# Editing a minibinder against a Thoeris anti-defense 2-like protein

The starting design was a helical minibinder of 91 residues, which sat with three of its helices against the target, a Thoeris anti-defense 2-like domain-containing protein.

Target sequence: MKFNMALTHLESGYIISRKGWNASGQFCWYVPAGSYPARMEAIKGYYEDDLVPYAPYIAFKNAQGIVVPWVPSTGDLFADDWVVHD

Starting design: SSEAEALAEELRELLRELAGDPEAEEVGDALRDRMWDAFQKKHGKEGVSMNNLSAWKEFYGYIDEYFDENEEELKAVVEKLRAILAKKKAQ

Modelled complex:
């Protein structure tokens, strides 16, 4: 499927990946907005009760198995090999 | 325009064929960054993170407008990707 449909499924709580990522075990999922305790002293005192508010974002399990915030590449934007995982 | 539409379709095909090529990814990501900058200025999204899901849905809908307004840039990017593909096939 194309990226716009993949984004719709992502927003509904499904995991998405590209068929080209099969060998690397990479995939994305939606992280809803949330407030979490500050973990770094540098940010304490900036938000009430030291709860840092995060906008919703897309999480990505990279090829090393580490989770990072995902920014789609241009290749990802225009790909048609998106798949949705139940 | 019909020229911009044809160039945009070729861009998509070239990026799919060149998937994983580092040189093609650099060219494509530079284009993405310029489109995102224009989107932010035009739609009042300055300071919005590139990984914001809601903004990405709006940005995805903006891309065709960008191509229509920047056909010369689109043509130049397509020409760069054609050259990368030709070099790759010659090896």
């Amino acid at each position: 499927m194309k990226f716009n449909m993949a984004l719709t499924h992502l927003e509904s709580g499904y995991i998405i990946s590209r068929k080209g990522w099969n060998a690397s075990g990479q995939f994305c999922w939606y992280v809803p907005a949330g407030s979490y305790p500050a973990r770094m002293e540098a940010i304490k005192g900036y938000y009430e009760d030291d709860l840092v508010p995060y906008a919703p974002y897309i999480a990505f399990k990279n090829a090393q198995g580490i989770v990072v915030p995902w920014v789609p590449s241009t290749g990802d934007l225009f790909a048609d090999d998106w798949v949705v995982h139940d | 325009s019909s020229e911009a539409e044809a160039l945009a379709e070729e861009l998509r095909e070239l990026l799919r064929e060149l998937a994983g090529d580092p040189e093609a990814e650099e060219v494509g990501d530079a284009l993405r960054d310029r489109m995102w900058d224009a989107f932010q200025k035009k739609h009042g999204k300055e300071g919005v993170s590139m990984n914001n899901l809601s903004a990405w849905k709006e940005f995805y809908g903006y891309i065709d407008e960008y191509f229509d307004e920047n056909e010369e840039e689109l043509k130049a990017v397509v020409e760069k990707l054609r050259a990368i593909l030709a070099k790759k096939k010659a090896q």

The binder's first helix laid Arg12 and Leu15 against target Phe78. Its second made hydrogen bonds from Gly28 and Asp29 to target Thr74, and from Arg32 to target Pro72. Along the third, Leu53, Trp56, Tyr60 and Ile63 covered a largely hydrophobic surface, while Lys57 paired with target Glu11.

All structures and binding outcomes here were computed, and none was measured. Each design was made from the best so far, the incumbent, and compared with it.

## L31F

L31F, in the second helix, was predicted to be tolerated. Neither leucine nor phenylalanine made a lasting contact with the target, which may be why the extra bulk mattered little. The starting design remained the incumbent.

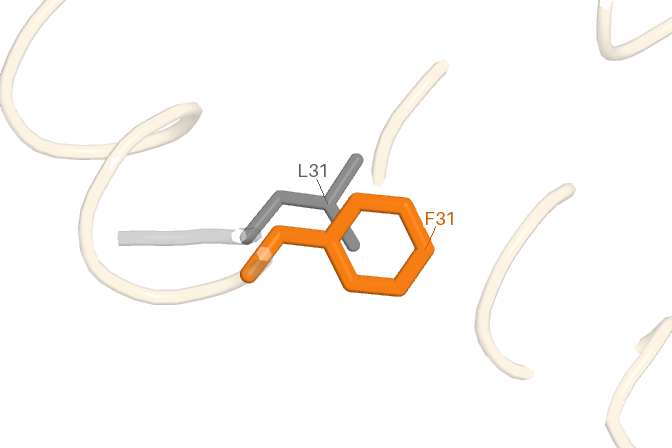
L31F, with the old side chain gray and the new one orange; target residues, blue in other close-ups, were too distant to draw. Each close-up shows one of several predicted models, with close polar atoms joined by dashes; the text goes by what most predictions agree on, which may be fewer bonds.

## D29N

Predicted affinity held steady with D29N. Asparagine kept the aspartate's hydrogen bond to the backbone of target Thr74, suggesting that the negative charge was dispensable. The edit was not carried forward.

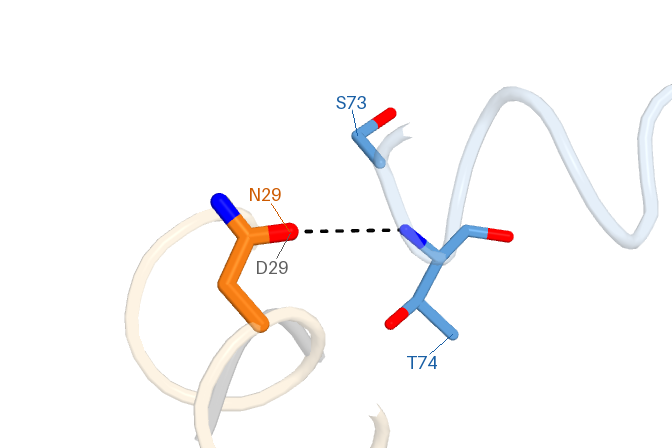
D29N beside target Ser73 and Thr74.

## L15M and I63F

Together, L15M and I63F were predicted to be tolerated. Met15 covered target Thr74 and Phe78 as leucine had, while position 63 shifted from target Phe78 to Leu77. This patch seemed to accept other sizeable hydrophobic side chains without rewarding them, and the incumbent stayed.

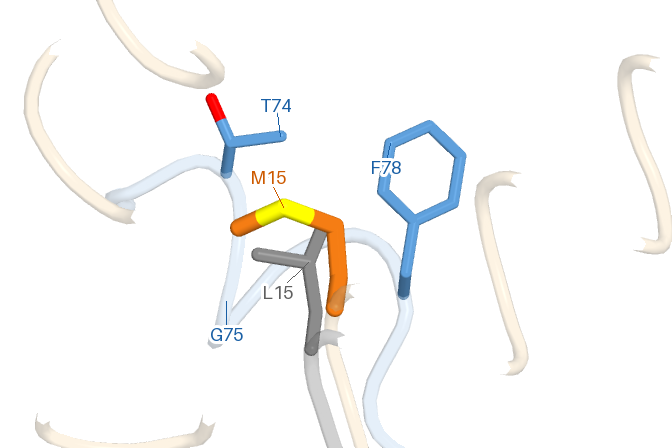
L15M with target Thr74, Gly75 and Phe78.

## G28L and I63A

The design with G28L and I63A was expected to be a weaker binder and was dropped. It could not be placed reliably on the target, so only the old contacts offered clues. Leucine may have crowded the spot where the Gly28 backbone bonded to target Thr74, or alanine may have fallen short of target Phe78.

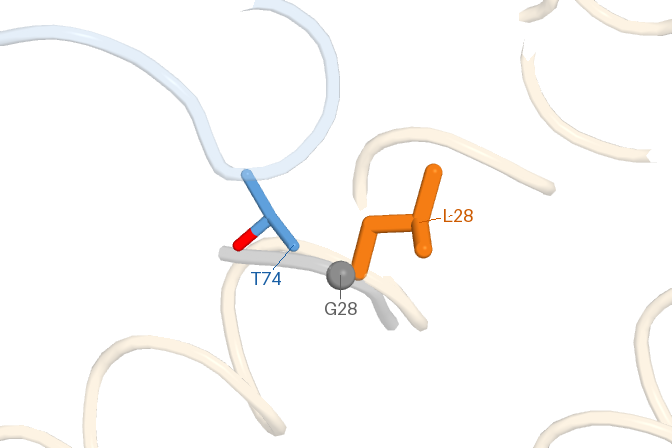
G28L next to target Thr74.

## L15Q and R32W

Predicted affinity decreased with L15Q and R32W, and neither was kept. The binding arrangement became uncertain. Glutamine put a polar group where Leu15 had met target Phe78, and tryptophan put a rigid ring system where Arg32 had reached the backbone of target Pro72. Either could have been responsible.

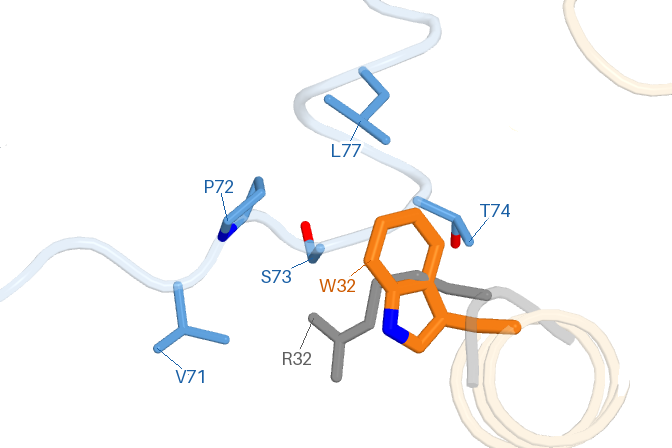
R32W among target Val71, Pro72, Ser73, Thr74 and Leu77.

## R12V and R16Y

R12V with R16Y left predicted affinity about the same. Val12 still lay against target Phe78, whereas Tyr16 gave up arginine's hydrogen bond to that residue's backbone. Apparently neither first-helix arginine was essential, though the incumbent retained both.

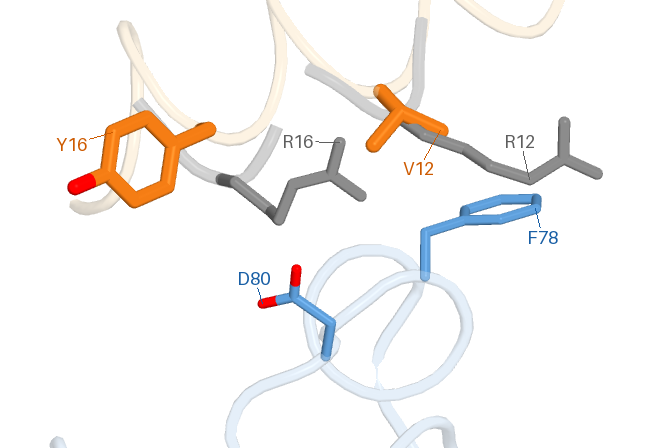
R12V and R16Y with target Phe78 and Asp80.

## D29H and R32Y

Combining D29H and R32Y was predicted to be damaging, and the pair was discarded. The old residues had bonded to the target backbone at Thr74 and Pro72, and no trustworthy arrangement emerged for their replacements. Rings may have fitted poorly so close to the target's main chain.

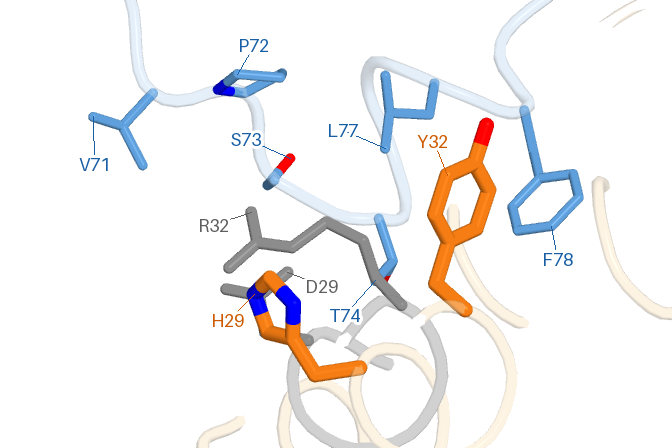
D29H and R32Y near target Pro72, Thr74, Leu77 and Phe78.

## W36L and G61D

With W36L and G61D, predicted affinity increased, and this design became the incumbent. Position 36 had no persistent target contact before or after, and Asp61 only grazed target Asn4.

Elsewhere, binder Leu11, Arg32 and Leu53 gained packing against target Phe78, Leu77 and Leu10, respectively, while binder Arg16 lost its bond to the target backbone and Met50 left target Val71. The helices may have settled differently, but the edited residues' own contacts did not explain the gain.

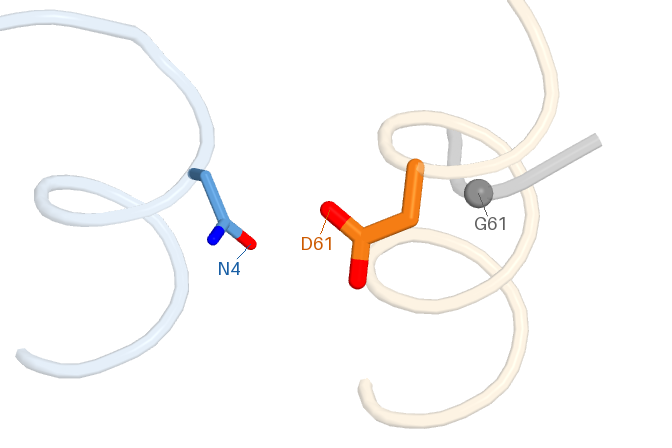
G61D beside target Asn4.

## L11Y and I63V

L11Y and I63V yielded what was expected to be a weaker binder, so the incumbent stood. Both new side chains still met target Phe78, but binder Phe67 no longer did. Enlarging one neighbour while shrinking another may have spoiled the fit around that ring.

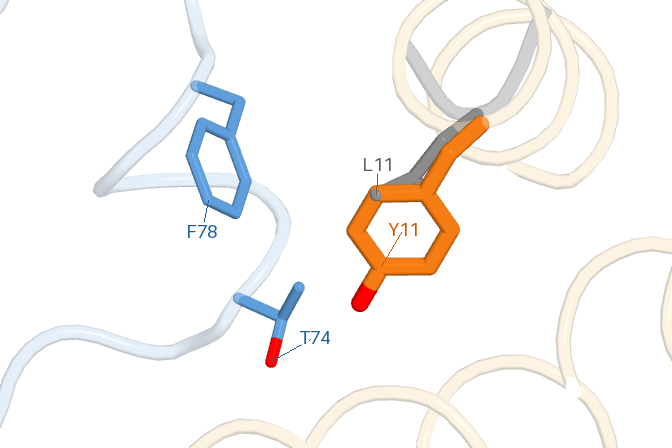
L11Y with target Thr74 and Phe78.

## R16Y and R32K

The pairing of R16Y and R32K was predicted to be tolerated and was not adopted. Tyr16 lost the salt bridge that the incumbent's arginine made to target Asp80. Lys32, also long and positive, preserved the bond to target Pro72 and the packing against Leu77, and reached Thr74 as well.

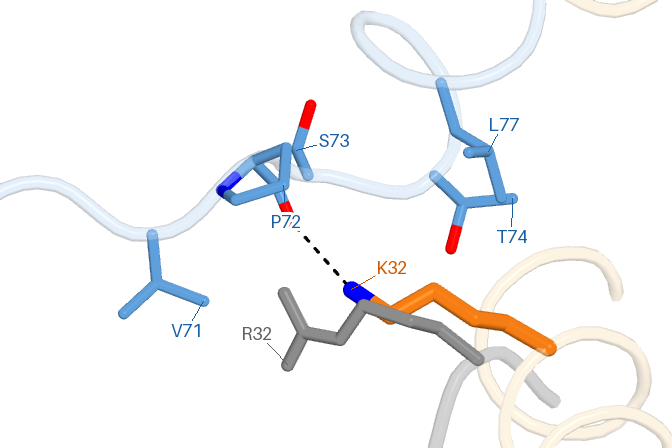
R32K alongside target Pro72, Thr74 and Leu77.

## K57Y and Y60H

In the third helix, K57Y and Y60H were predicted to be damaging and were set aside. Binder Tyr57 still touched target Leu7 and formed hydrogen bonds with Leu7, Thr8 and Glu11, but the salt bridge to Glu11 was gone. His60 stayed against target Phe3 and Asn4 and added a bond to the Leu77 backbone. The new bonds perhaps could not repay the lost charge or the smaller ring at 60.

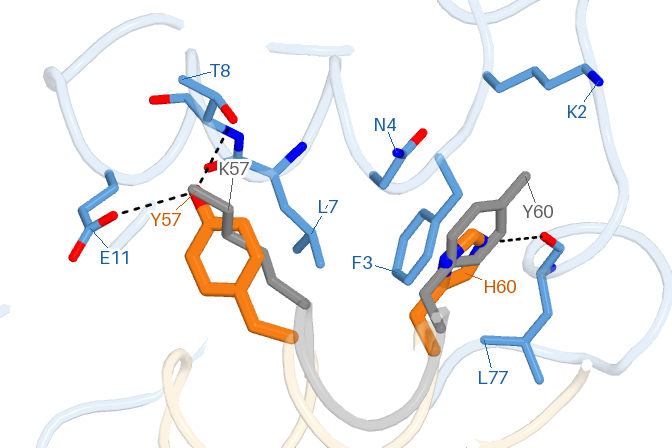
K57Y and Y60H with target Phe3, Asn4, Leu7, Thr8, Glu11 and Leu77.

## R32M

On its own, R32M made little difference to predicted affinity. Methionine surrendered the hydrogen bond to target Pro72 and lay along Ser73, Thr74 and Leu77. Packing by a flexible chain could apparently stand in for that bond. The incumbent kept Arg32.

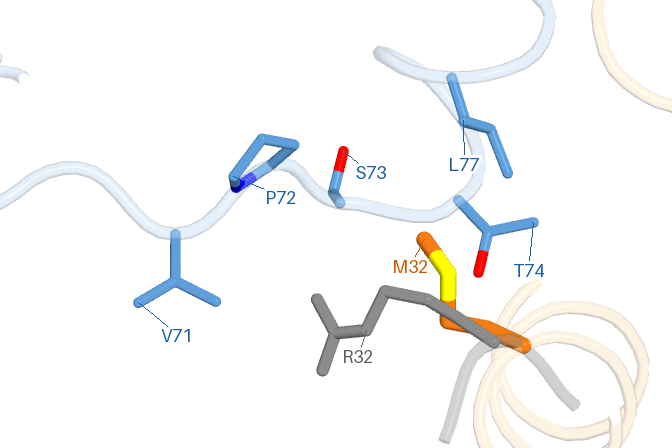
R32M near target Pro72, Ser73, Thr74 and Leu77.

## R12K and L53I

R12K and L53I were predicted to be advantageous, and both were carried forward. Lys12 rested on target Phe78 as arginine had. Ile53 retained leucine's contacts with target Leu10, Glu11, Tyr30 and Ile58, and added Leu7. Branching nearer the backbone may have suited this mostly hydrophobic patch, although neither edit was tried alone.

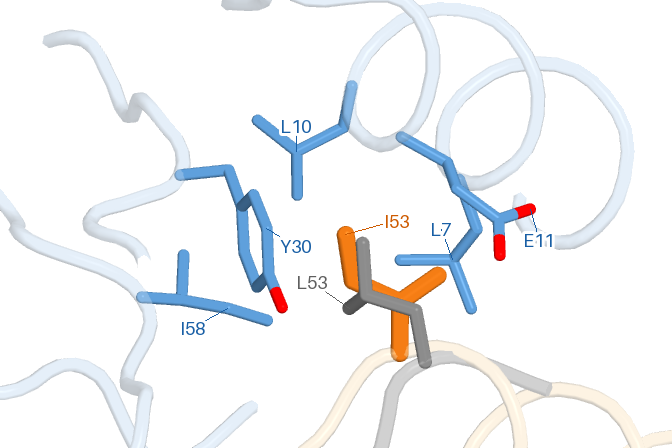
L53I among target Leu7, Leu10, Glu11, Tyr30 and Ile58.

## K12M and N51F

Predicted affinity decreased when K12M was combined with N51F, leaving the incumbent in place. Met12 kept contact with target Phe78. In the binder's loop, Phe51 leaned on target Tyr57, which asparagine had only brushed. However, hydrogen bonds from the binder's Asp29 backbone to target Thr74 and from Lys57 to target Thr8 disappeared, possibly outweighing the new packing.

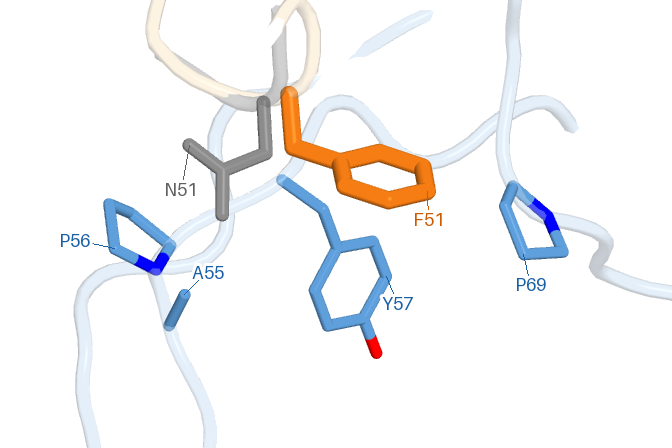
N51F with target Ala55, Pro56, Tyr57 and Pro69.

## K80R

K80R was predicted to be tolerated. This fourth-helix position stayed positive and had no steady contact with the target either way, consistent with a neutral result. The edit was not kept.

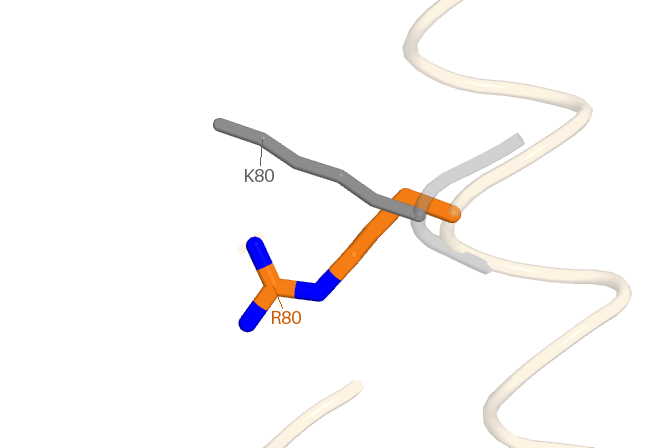
K80R, with no target residue near enough to draw.

## L74F

The L74F design was expected to be a stronger binder and became the incumbent. Binder Leu74, also in the fourth helix, had made no lasting target contact, and phenylalanine just reached target Phe78.

Meanwhile, binder Lys12 gained a salt bridge to target Asp80 and Leu15 settled against target Thr74 and Gly75, though Asp29 lost its hydrogen bonds to target Thr74. The gain belonged to this single edit, but it probably arose indirectly, with the larger ring adjusting how the first helix sat.

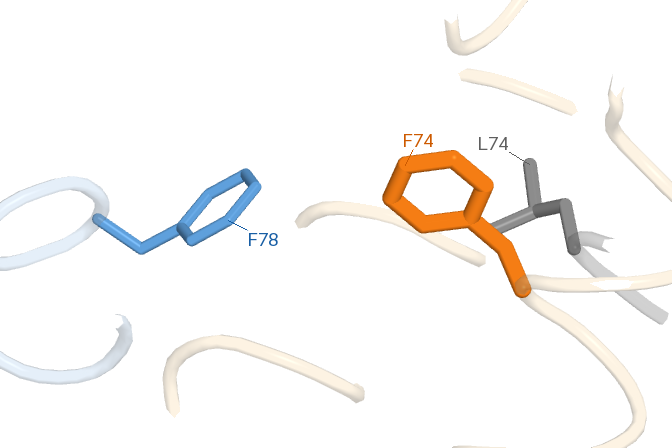
L74F near target Phe78.

## L15A and G28A

Introducing L15A and G28A decreased predicted affinity, and both were dropped. Ala15 lost leucine's packing and only skimmed target Gly75. Ala28 kept its backbone bond to target Thr74 and added packing there. The shortened side chain at 15 seemed the likelier cause, though the pair did not isolate it.

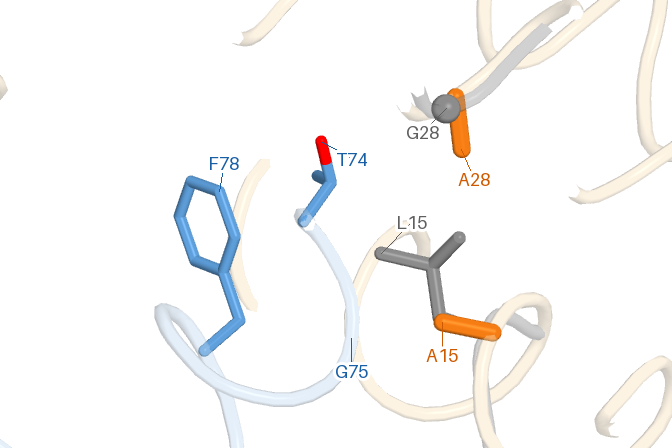
L15A and G28A with target Thr74, Gly75 and Phe78.

## M35Y and K57R

M35Y with K57R was predicted to be severely damaging, and the incumbent stayed. Arg57 reproduced lysine's contacts with target Leu7, Thr8 and Glu11. Tyr35 pressed on target Phe78, which methionine had hardly reached, while binder Leu11 lost that ring and Asn51 lost its packing against target Ala55 and Pro56. Tyrosine may have displaced Leu11, but the contacts did not explain so large a decline.

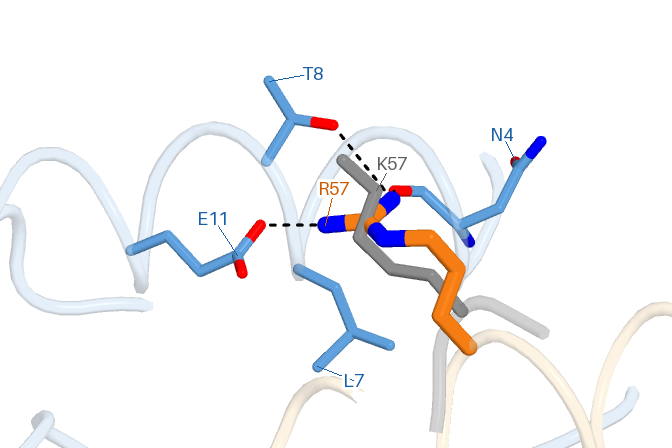
K57R beside target Asn4, Leu7, Thr8 and Glu11.

## R12K, W36L, L53I, G61D and L74F together

The best design overall carried these five edits and was expected to be a far stronger binder than the starting design, with a confidently modelled interface.

Final design: SSEAEALAEELKELLRELAGDPEAEEVGDALRDRMLDAFQKKHGKEGVSMNNISAWKEFYDYIDEYFDENEEEFKAVVEKLRAILAKKKAQ

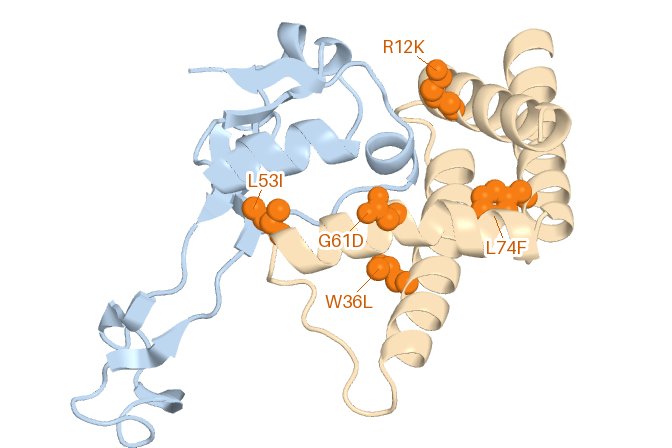
The final complex, with the target pale blue, the binder pale orange and side chains that differ from the start as orange spheres.

The predictions favored hydrophobic cover over two parts of the target. Around target Thr74 to Phe78, it came from binder Leu11, Leu15, Phe59, Ile63 and the stem of Lys12, with Phe74 at the margin. Across the target's first helix and neighbouring residues, it came from a branched Ile53 and aromatic Trp56 and Tyr60.

The favored design added polar anchors. Its lysines at 12 and 57 faced target Asp80 and Glu11, its Gly28 backbone bonded to target Thr74, and its Asn51 bonded to target Pro56. Binder position 32 accepted long, flexible side chains, charged or not.

The predictions disfavored designs with a small or polar residue at binder position 15, a smaller one at 63, a side chain at 28, rings at 32 or 51, tyrosine at 11 or 35, or a replacement for Lys57. Each of these came paired with another edit, so the individual warnings remained inferences. Added contacts alone did not reliably increase predicted affinity, particularly when existing packing or a salt bridge was lost in exchange.